The target is a DUF2203 domain-containing protein.

Target sequence: MGSTQGFARLFTVEEANALIPGLRPVVEELLGTFREIRAEIEEAAGQAKLPLGSPELGKHLEERAVAPRLFDKVKRLIERIHSNGCLVNGPEAGLIDFPCLFNNEIVFLCWKYGEPGIGYWHRIPDGFAGRQPLLDLSSPEEGARVH

Starting nanobody, numbered sequentially along its chain: QVQLVESGGGLVQPGGSLRLSCAASGFYFGFYAMNWVRQPPGKGLEWVSGIDDDGTKTTYADSVEGRFTIIRDNDKKMVYLQMTSLKTEDTAVYYCAKDPHLLGPPRGNLGQLDSEGQGTQVTVSS

Structure prediction before any mutation:
């Protein structure tokens, strides 16, 4: 059994929760940056009358240097998040996964931007859609999740 | 949305060579590690190779190292698998797969892979 399965760090719920106040503004900025990228791409596509995702649009975006500064910013923000040992799931979803050892299985503790703290987990293959409540976390120090 | 379209499979003799292609669309291709996985007849999925977002780090299953090369072209949103010295045990349907995490390392754990394509058949037979 691989105890870390290639993850830099395994978290307890308490350890993951302790990071969230510092992560929240970084994730907020990341989401805002992806919104800017999307808006610039959509604007360029409309002006050029080209379909999103077409090779012609890709060439057009390169010729105009659309969004390269914003893509560099995304990489820096993700590197800051990764430096804590957690992972970013999807650019517009604001999902952070924290590897966690639970019952001899590595799972993800799951936090979505906007949630007050860690309230959910999922098995790695299940993804966000398959996330489950951390169950009856009734420790006074941890607090019950409202949502 | 996310689309991965594999091609380039076929029938080839042992010792032969083949190059698989994967065309990607519907996501920010340059932010994701990409992988090749395969499913031999009657067996489960087996991870083959992975490549990080900018192509500087590659990883291979022991069974293919030295024979297969993974390559990506971020401008064309393509991933390739150059296969040489093919063996009958390489017979499988090959799939391209996106890592679900942004800037994640290439992974040998199939449970973390996202959005598999339809696959391309590789048959190595005399």
């Amino acid at each position: 059994m691989g105890s870390t399965q290639g993850f830099a760090r395994l978290f307890t719920v308490e350890e993951a929760n302790a990071l969230i106040p510092g992560l929240r503004p970084v994730v907020e900025e990341l989401l805002g940056t992806f919104r800017e990228i999307r808006a610039e791409i959509e604007e360029a596509a409309g002006q050029a009358k080209l379909p999103l995702g077409s090779p012609e649009l890709g060439k057009h975006l390169e010729e105009r240097a659309v969004a390269p500064r914003l893509f560099d910013k995304v990489k820096r923000l993700i590197e800051r998040i990764h430096s804590n040992g957690c992972l970013v799931n999807g650019p517009e979803a604001g999902l952070i996964d924290f590897p966690c050892l639970f019952n001899n299985e590595i799972v993800f503790l799951c936090w979505k931007y906007g949630e007050p703290g860690i309230g959910y987990w999922h098995r790695i293959p299940d993804g966000f859609a398959g996330r489950q409540p951390l169950l009856d976390l009734s420790s006074p120090e941890e607090g019950a999740r409202v949502h | 949305q996310v689309q991965l379209v594999e091609s380039g499979g076929g029938l080839v003799q042992p010792g032969g060579s083949l190059r698989l292609s994967c065309a990607a669309s519907g996501f920010y291709f340059g932010f994701y590690a990409m992988n090749w996985v395969r499913q031999p007849p009657g067996k489960g999925l087996e991870w083959v190779s992975g490549i990080d977002d900018d192509g500087t780090k590659t990883t291979y299953a022991d069974s293919v190292e030295g024979r297969f090369t993974i390559i990506r072209d971020n401008d064309k949103k393509m991933v390739y698998l150059q296969m040489t010295s093919l063996k009958t045990e390489d017979t499988a349907v090959y799939y391209c797969a996106k890592d679900p995490h942004l800037l994640g390392p290439p992974r040998g754990n199939l449970g973390q892979l996202d959005s598999e394509g339809q696959g391309t058949q590789v048959t190595v037979s005399s």

Every structure and binding effect described here is computed, not measured.

Problem 1. What do L102V and R107W, both in the binder's CDR3 loop, do to the starting design?

Solution. Predicted binding is greatly reduced. Binder Leu102 lies against target Phe34, Ile78, Val88 and Pro91, whereas Arg107 only grazes the target's N-terminal loop. The shorter valine may underfill the leucine's hydrophobic site, but the variant has no reliable pose to check.

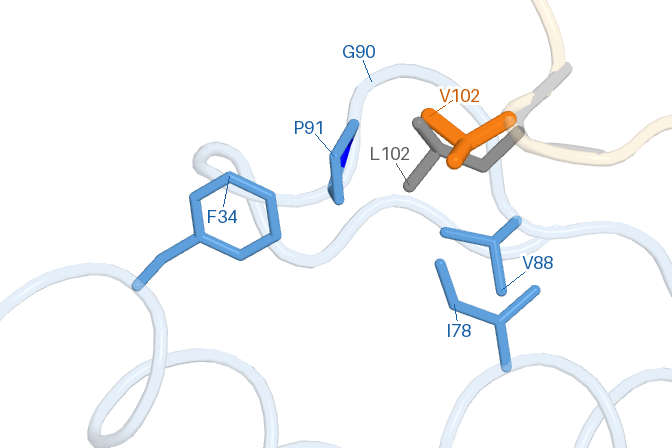
L102V beside target Phe34, Ile78, Val88 and Pro91, with the old side chain gray, the new one orange and target residues blue. In every panel, a dashed line is a polar contact in that particular model; the text follows the consensus of the predictions, so the two can differ.

Problem 2. How does the starting design fare with F31E in CDR1 and L103Y in CDR3?

Solution. It comes out far behind in the prediction. Binder Phe31 and Leu103 cover a helical surface formed by target Phe34, Phe71, Val74, Lys75 and Ile78. The variant cannot be placed confidently; burying a charge there or crowding the surface with tyrosine could be responsible.

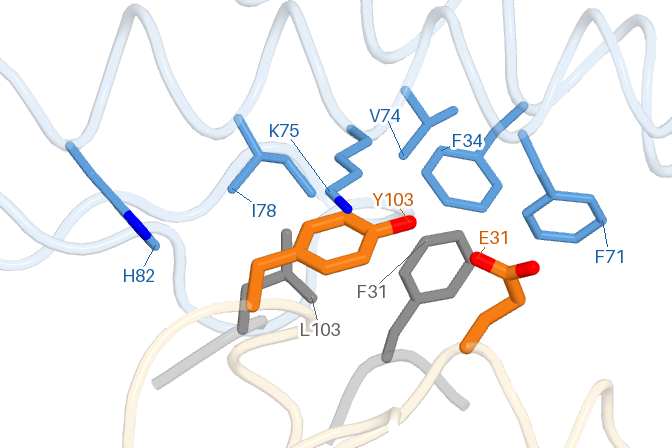
F31E and L103Y with target Phe34, Phe71, Val74, Lys75, Ile78 and His82.

Problem 3. What follows from G104S alone, in CDR3?

Solution. Predicted affinity increases, and G104S is carried forward. Binder Gly104 has no lasting contact, while serine brushes target Leu87; elsewhere, binder Tyr28 gains target Ile37. Serine is less flexible than glycine and may steady the loop.

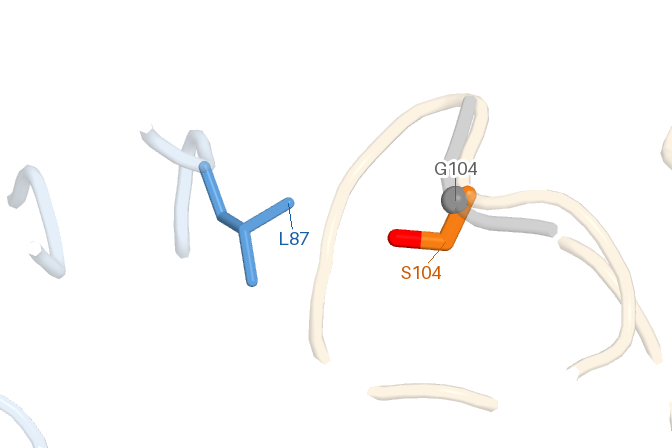
G104S with target Leu87.

Problem 4. This round adds F31Q and G111Y to the best design so far. What happens?

Solution. The pair is predicted to be harmful. Of the four target residues under binder Phe31, glutamine keeps only Phe71. In CDR3, Gly111 skims target Ile124 and Pro125, whereas Tyr111 hydrogen-bonds to target Asn89, with the binder docked differently. Lost hydrophobic coverage may outweigh the new bond.

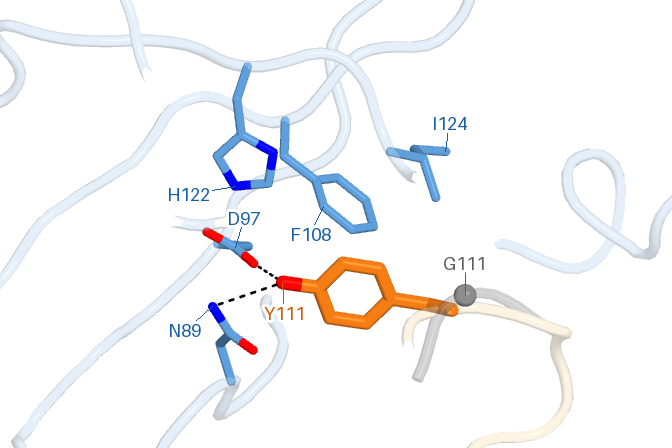
G111Y with target Asn89, Asp97, Phe108, His122 and Ile124, the old binder laid onto the new pose.

Problem 5. What is the effect of the adjacent CDR3 replacements P100Y and H101M?

Solution. Predicted affinity decreases sharply. Binder His101 nestles against target strand residues Leu87, Val88, Asn89 and Phe108 and hydrogen-bonds to Asp97, while the backbone of binder Pro100 bonds to target Gly90. No dependable pose remains. Methionine cannot donate histidine's hydrogen bond, though the bulky tyrosine may also contribute.

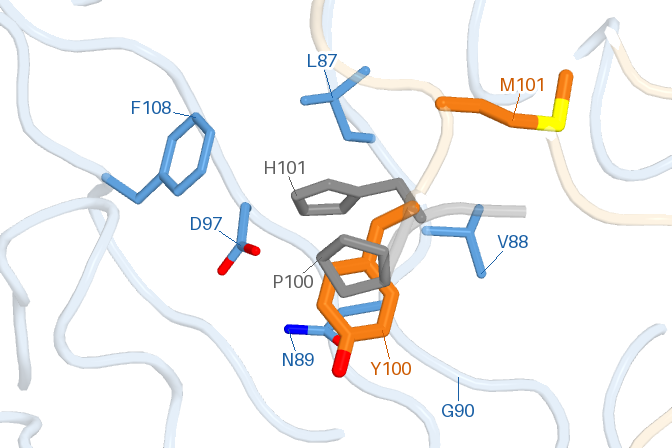
H101M and P100Y with target Leu87 through Gly90, Asp97 and Phe108, the variant laid onto the earlier design's pose.

Problem 6. Does L110P, further along CDR3, change the prediction?

Solution. It is predicted to be harmless, but is not kept. Neither leucine nor proline makes steady contact here. The backbone bond between binder Pro100 and target Gly90 disappears, suggesting that it is dispensable.

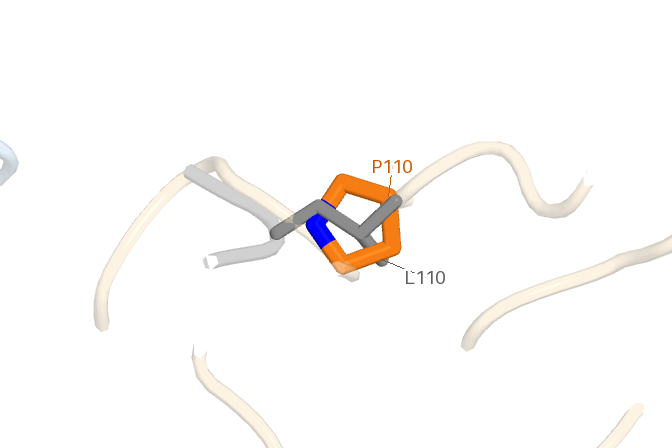
L110P, with no target residue near enough to draw.

Problem 7. How do D53E in CDR2 and G108P in CDR3 compare with the best design so far?

Solution. Predicted binding is essentially unchanged, and neither is retained. In this design binder Asp53 only grazes target Lys75, so glutamate gives up little by losing touch. Binder position 108 has no steady contact as glycine or proline.

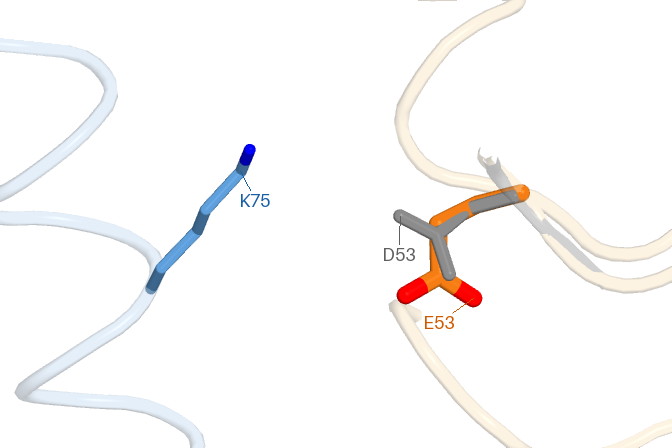
D53E with target Lys75.

Problem 8. What results from pairing R107E with G111N?

Solution. The variant comes out behind in the prediction. Binder Arg107 rests on target Phe7, but glutamate merely brushes Gly6. Asn111, like glycine, hardly meets target Ile124 and Pro125, and binder Pro100 again loses its backbone bond. Arginine suits aromatic rings, so losing that packing is a plausible cause, though not an isolated one.

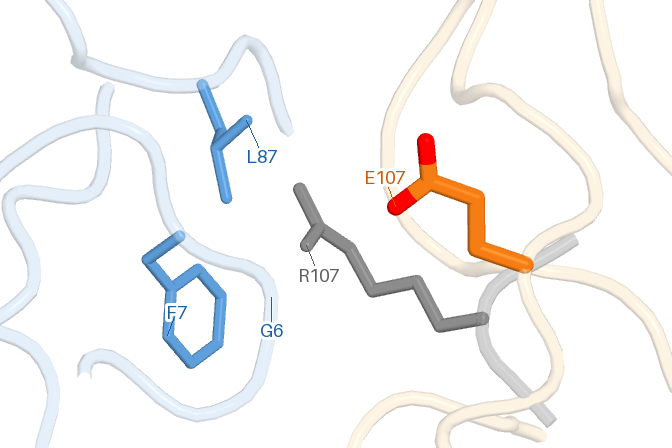
R107E with target Gly6, Phe7 and Leu87.

Problem 9. How does the binder respond to H101N with L102I?

Solution. Predicted binding is severely reduced. The original pair spans the target's strands and nearby helices, with hydrogen bonds from His101 to target Asp97 and from the Leu102 backbone to target His82 and Val88. Asparagine lacks the ring, and isoleucine branches closer to the backbone. Without a trustworthy pose, this round cannot separate their effects.

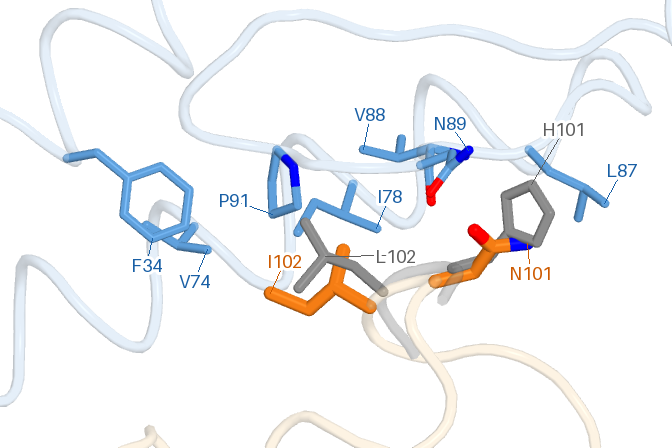
L102I and H101N with target Phe34, Ile78, Leu87, Val88, Asn89 and Pro91.

Problem 10. Where do F31L and P100N leave the design?

Solution. It comes out ahead in the prediction, and both replacements join G104S. Binder Leu31 keeps all of phenylalanine's target partners, so an aromatic ring appears unnecessary. Asn100 trades the backbone bond for light contact with target Val88, Asn89 and Gly90, and binder Tyr28 picks up target Phe71. Either replacement could supply the gain.

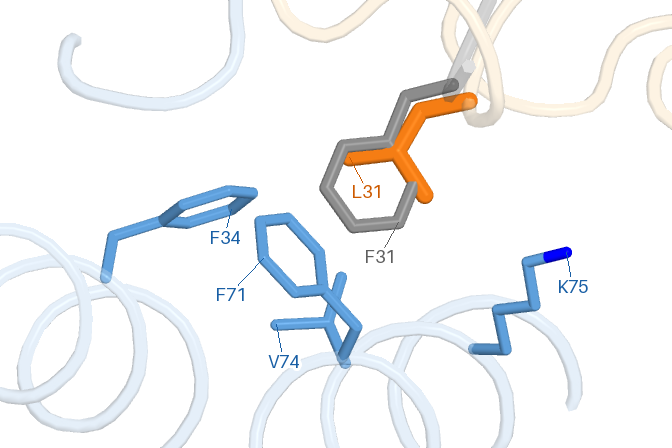
F31L with target Phe34, Phe71, Val74 and Lys75.

Problem 11. What do S104P and R107K do to the best design so far?

Solution. They are predicted to be very harmful. Pro104 loses serine's light touch on target His82 and Leu87. Lys107 keeps the charge but loses arginine's packing on target Gly6 and Phe7 and its bond to the Gly6 backbone. Despite new contacts elsewhere, binder His101 loses target Val88, and binder Leu102 loses target Phe34 and its bond to His82. Proline may be distorting the loop.

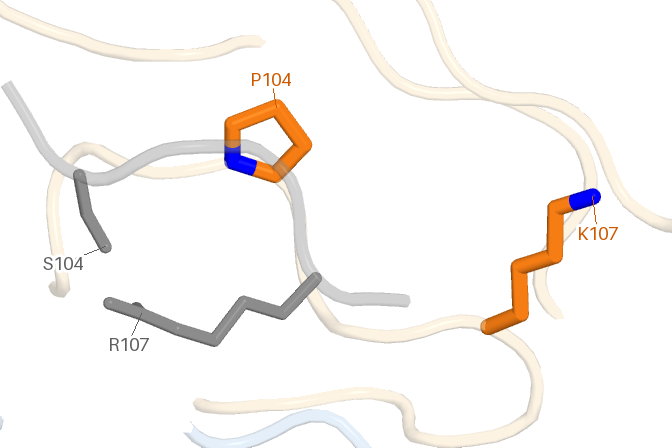
R107K and S104P, the old binder laid onto the new pose, with no target residue near enough to draw.

Problem 12. What does H101D do by itself?

Solution. Predicted affinity decreases steeply, and no convincing pose is found. Aspartate removes the ring that lies on the target's strands and would put a negative charge beside target Asp97. Repulsion probably adds to the cost of lost packing.

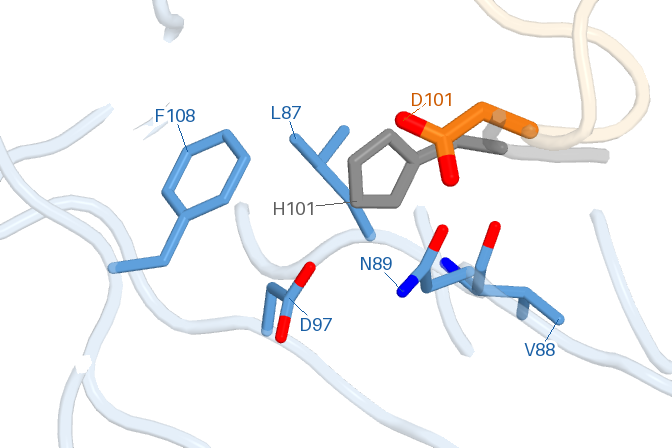
H101D with target Leu87, Val88, Asn89, Asp97 and Phe108.

Problem 13. How does the combination of L103D and G111F fare?

Solution. It falls far behind in the prediction. Binder Leu103 leans on target Lys75 and Ile78, whereas aspartate only skims Leu87. Phe111 settles on target Ile124, but the pose shifts: binder His101 loses target Phe108, and Leu102 loses target Phe34 and its backbone bond to Val88. Position 103 seems to need nonpolar bulk despite the nearby lysine.

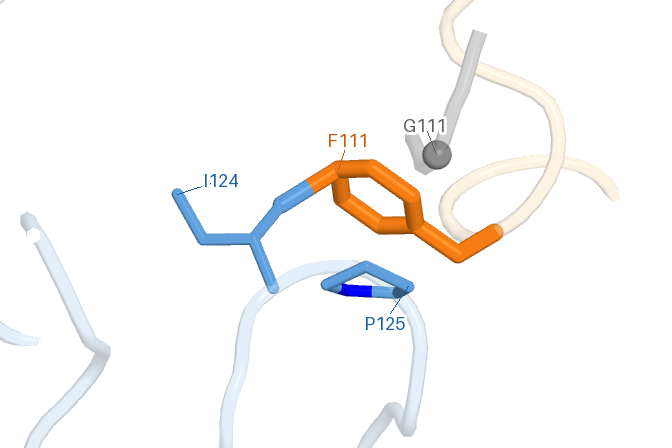
G111F with target Ile124 and Pro125.

Problem 14. What is the outcome of Y28L in CDR1 together with G111D?

Solution. Predicted binding is reduced. Binder Leu28 retains tyrosine's contacts with target Phe34, Ile37 and Phe71, and Asp111 sits more closely against target Ile124 and Pro125 than glycine does. These contacts do not explain the decline.

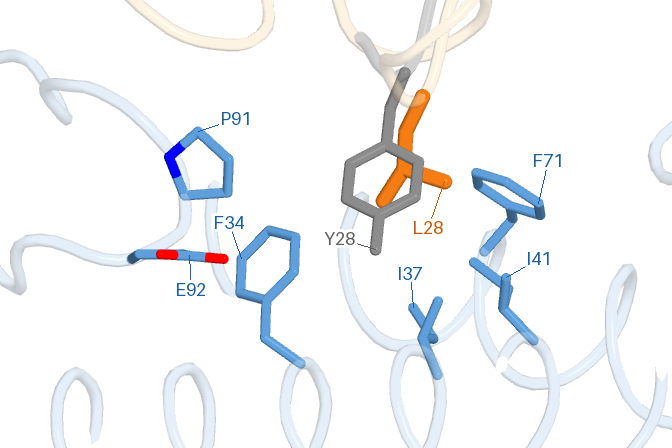
Y28L with target Phe34, Ile37, Ile41, Phe71, Pro91 and Glu92.

Problem 15. What happens with G30I in CDR1 and Q112L in CDR3?

Solution. Predicted binding is improved, and both are kept. Binder Gly30 scarcely reaches target Lys75, whereas isoleucine rests on Phe71. Leu112 keeps glutamine's contact with target Ile124 and adds Phe108. Covering more hydrophobic surface probably helps, though each replacement's share is unknown.

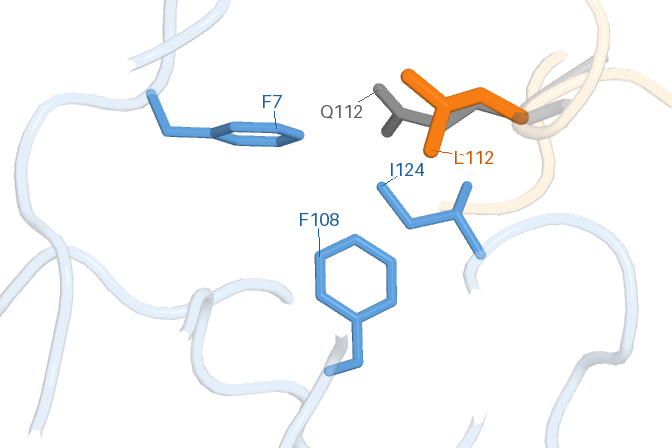
Q112L with target Phe7, Phe108 and Ile124.

Problem 16. How do I30P and L102I affect the best design so far?

Solution. The variant comes out about level in the prediction and is not adopted. Pro30 loses target Phe71. Ile102 keeps the backbone bond to target Val88 and gains Phe34, but gives up Gly90 and the bond to His82. Other losses include the salt bridge from binder Asp53 to target Lys75. Tolerance of isoleucine here points to H101N as the likelier cause in round 9, although the surrounding sequence differs.

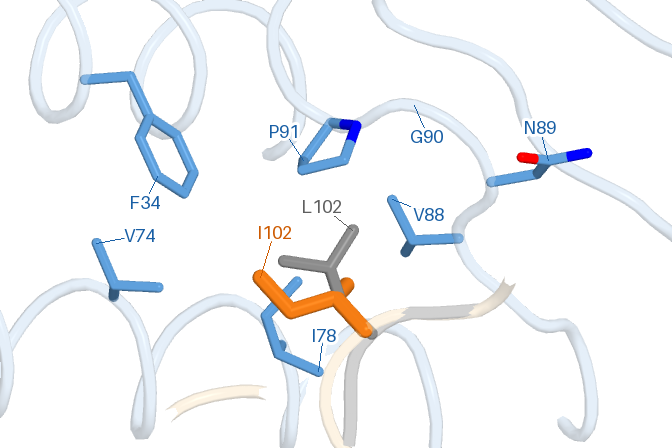
L102I with target Phe34, Val74, Ile78 and Val88 through Pro91.

The best design overall comes from round 15. It carries G30I, F31L, P100N, G104S and Q112L, and comes out far ahead of the start in the prediction, with a confidently modelled interface.

Final sequence: QVQLVESGGGLVQPGGSLRLSCAASGFYFILYAMNWVRQPPGKGLEWVSGIDDDGTKTTYADSVEGRFTIIRDNDKKMVYLQMTSLKTEDTAVYYCAKDNHLLSPPRGNLGLLDSEGQGTQVTVSS

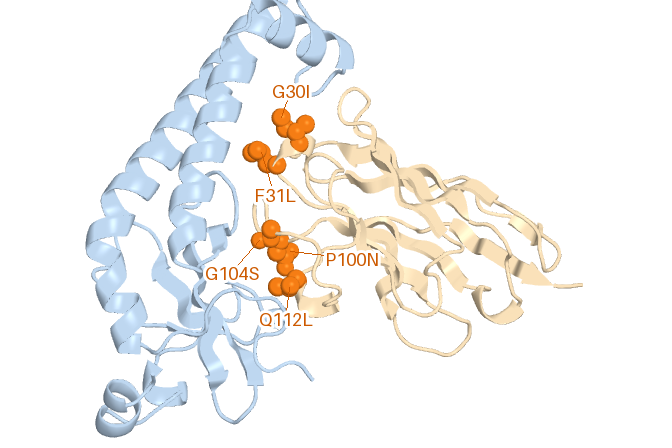
The final complex, with the target pale blue, the binder pale orange and side chains that differ from the start as orange spheres.

The predictions favor a binder centered on CDR3 positions 101 to 103. Histidine at 101 lies on the target's strands and hydrogen-bonds to Asp97. Leucine at 102, or apparently isoleucine, fills the site around target Ile78, Val88 and Pro91 while its backbone pairs with Val88. Leucine at 103 covers target Lys75 and Ile78.

Around this core, they favor hydrophobic coverage: binder Tyr28, Ile30 and Leu31 on the helical patch around target Phe34 and Phe71, and binder Leu112 against target Phe108 and Ile124. Serine is preferred at binder position 104, and arginine at 107 reaches target Gly6 and Phe7. Binder positions 53, 108 and 110 tolerate the replacements tried.

The clearest thing to avoid is aspartate at 101. With less certainty, because the evidence comes from paired replacements, the predictions also disfavor methionine or asparagine at 101, polar or acidic side chains at 31, valine at 102, aspartate or tyrosine at 103, proline at 104, and giving up Arg107 or Gly111.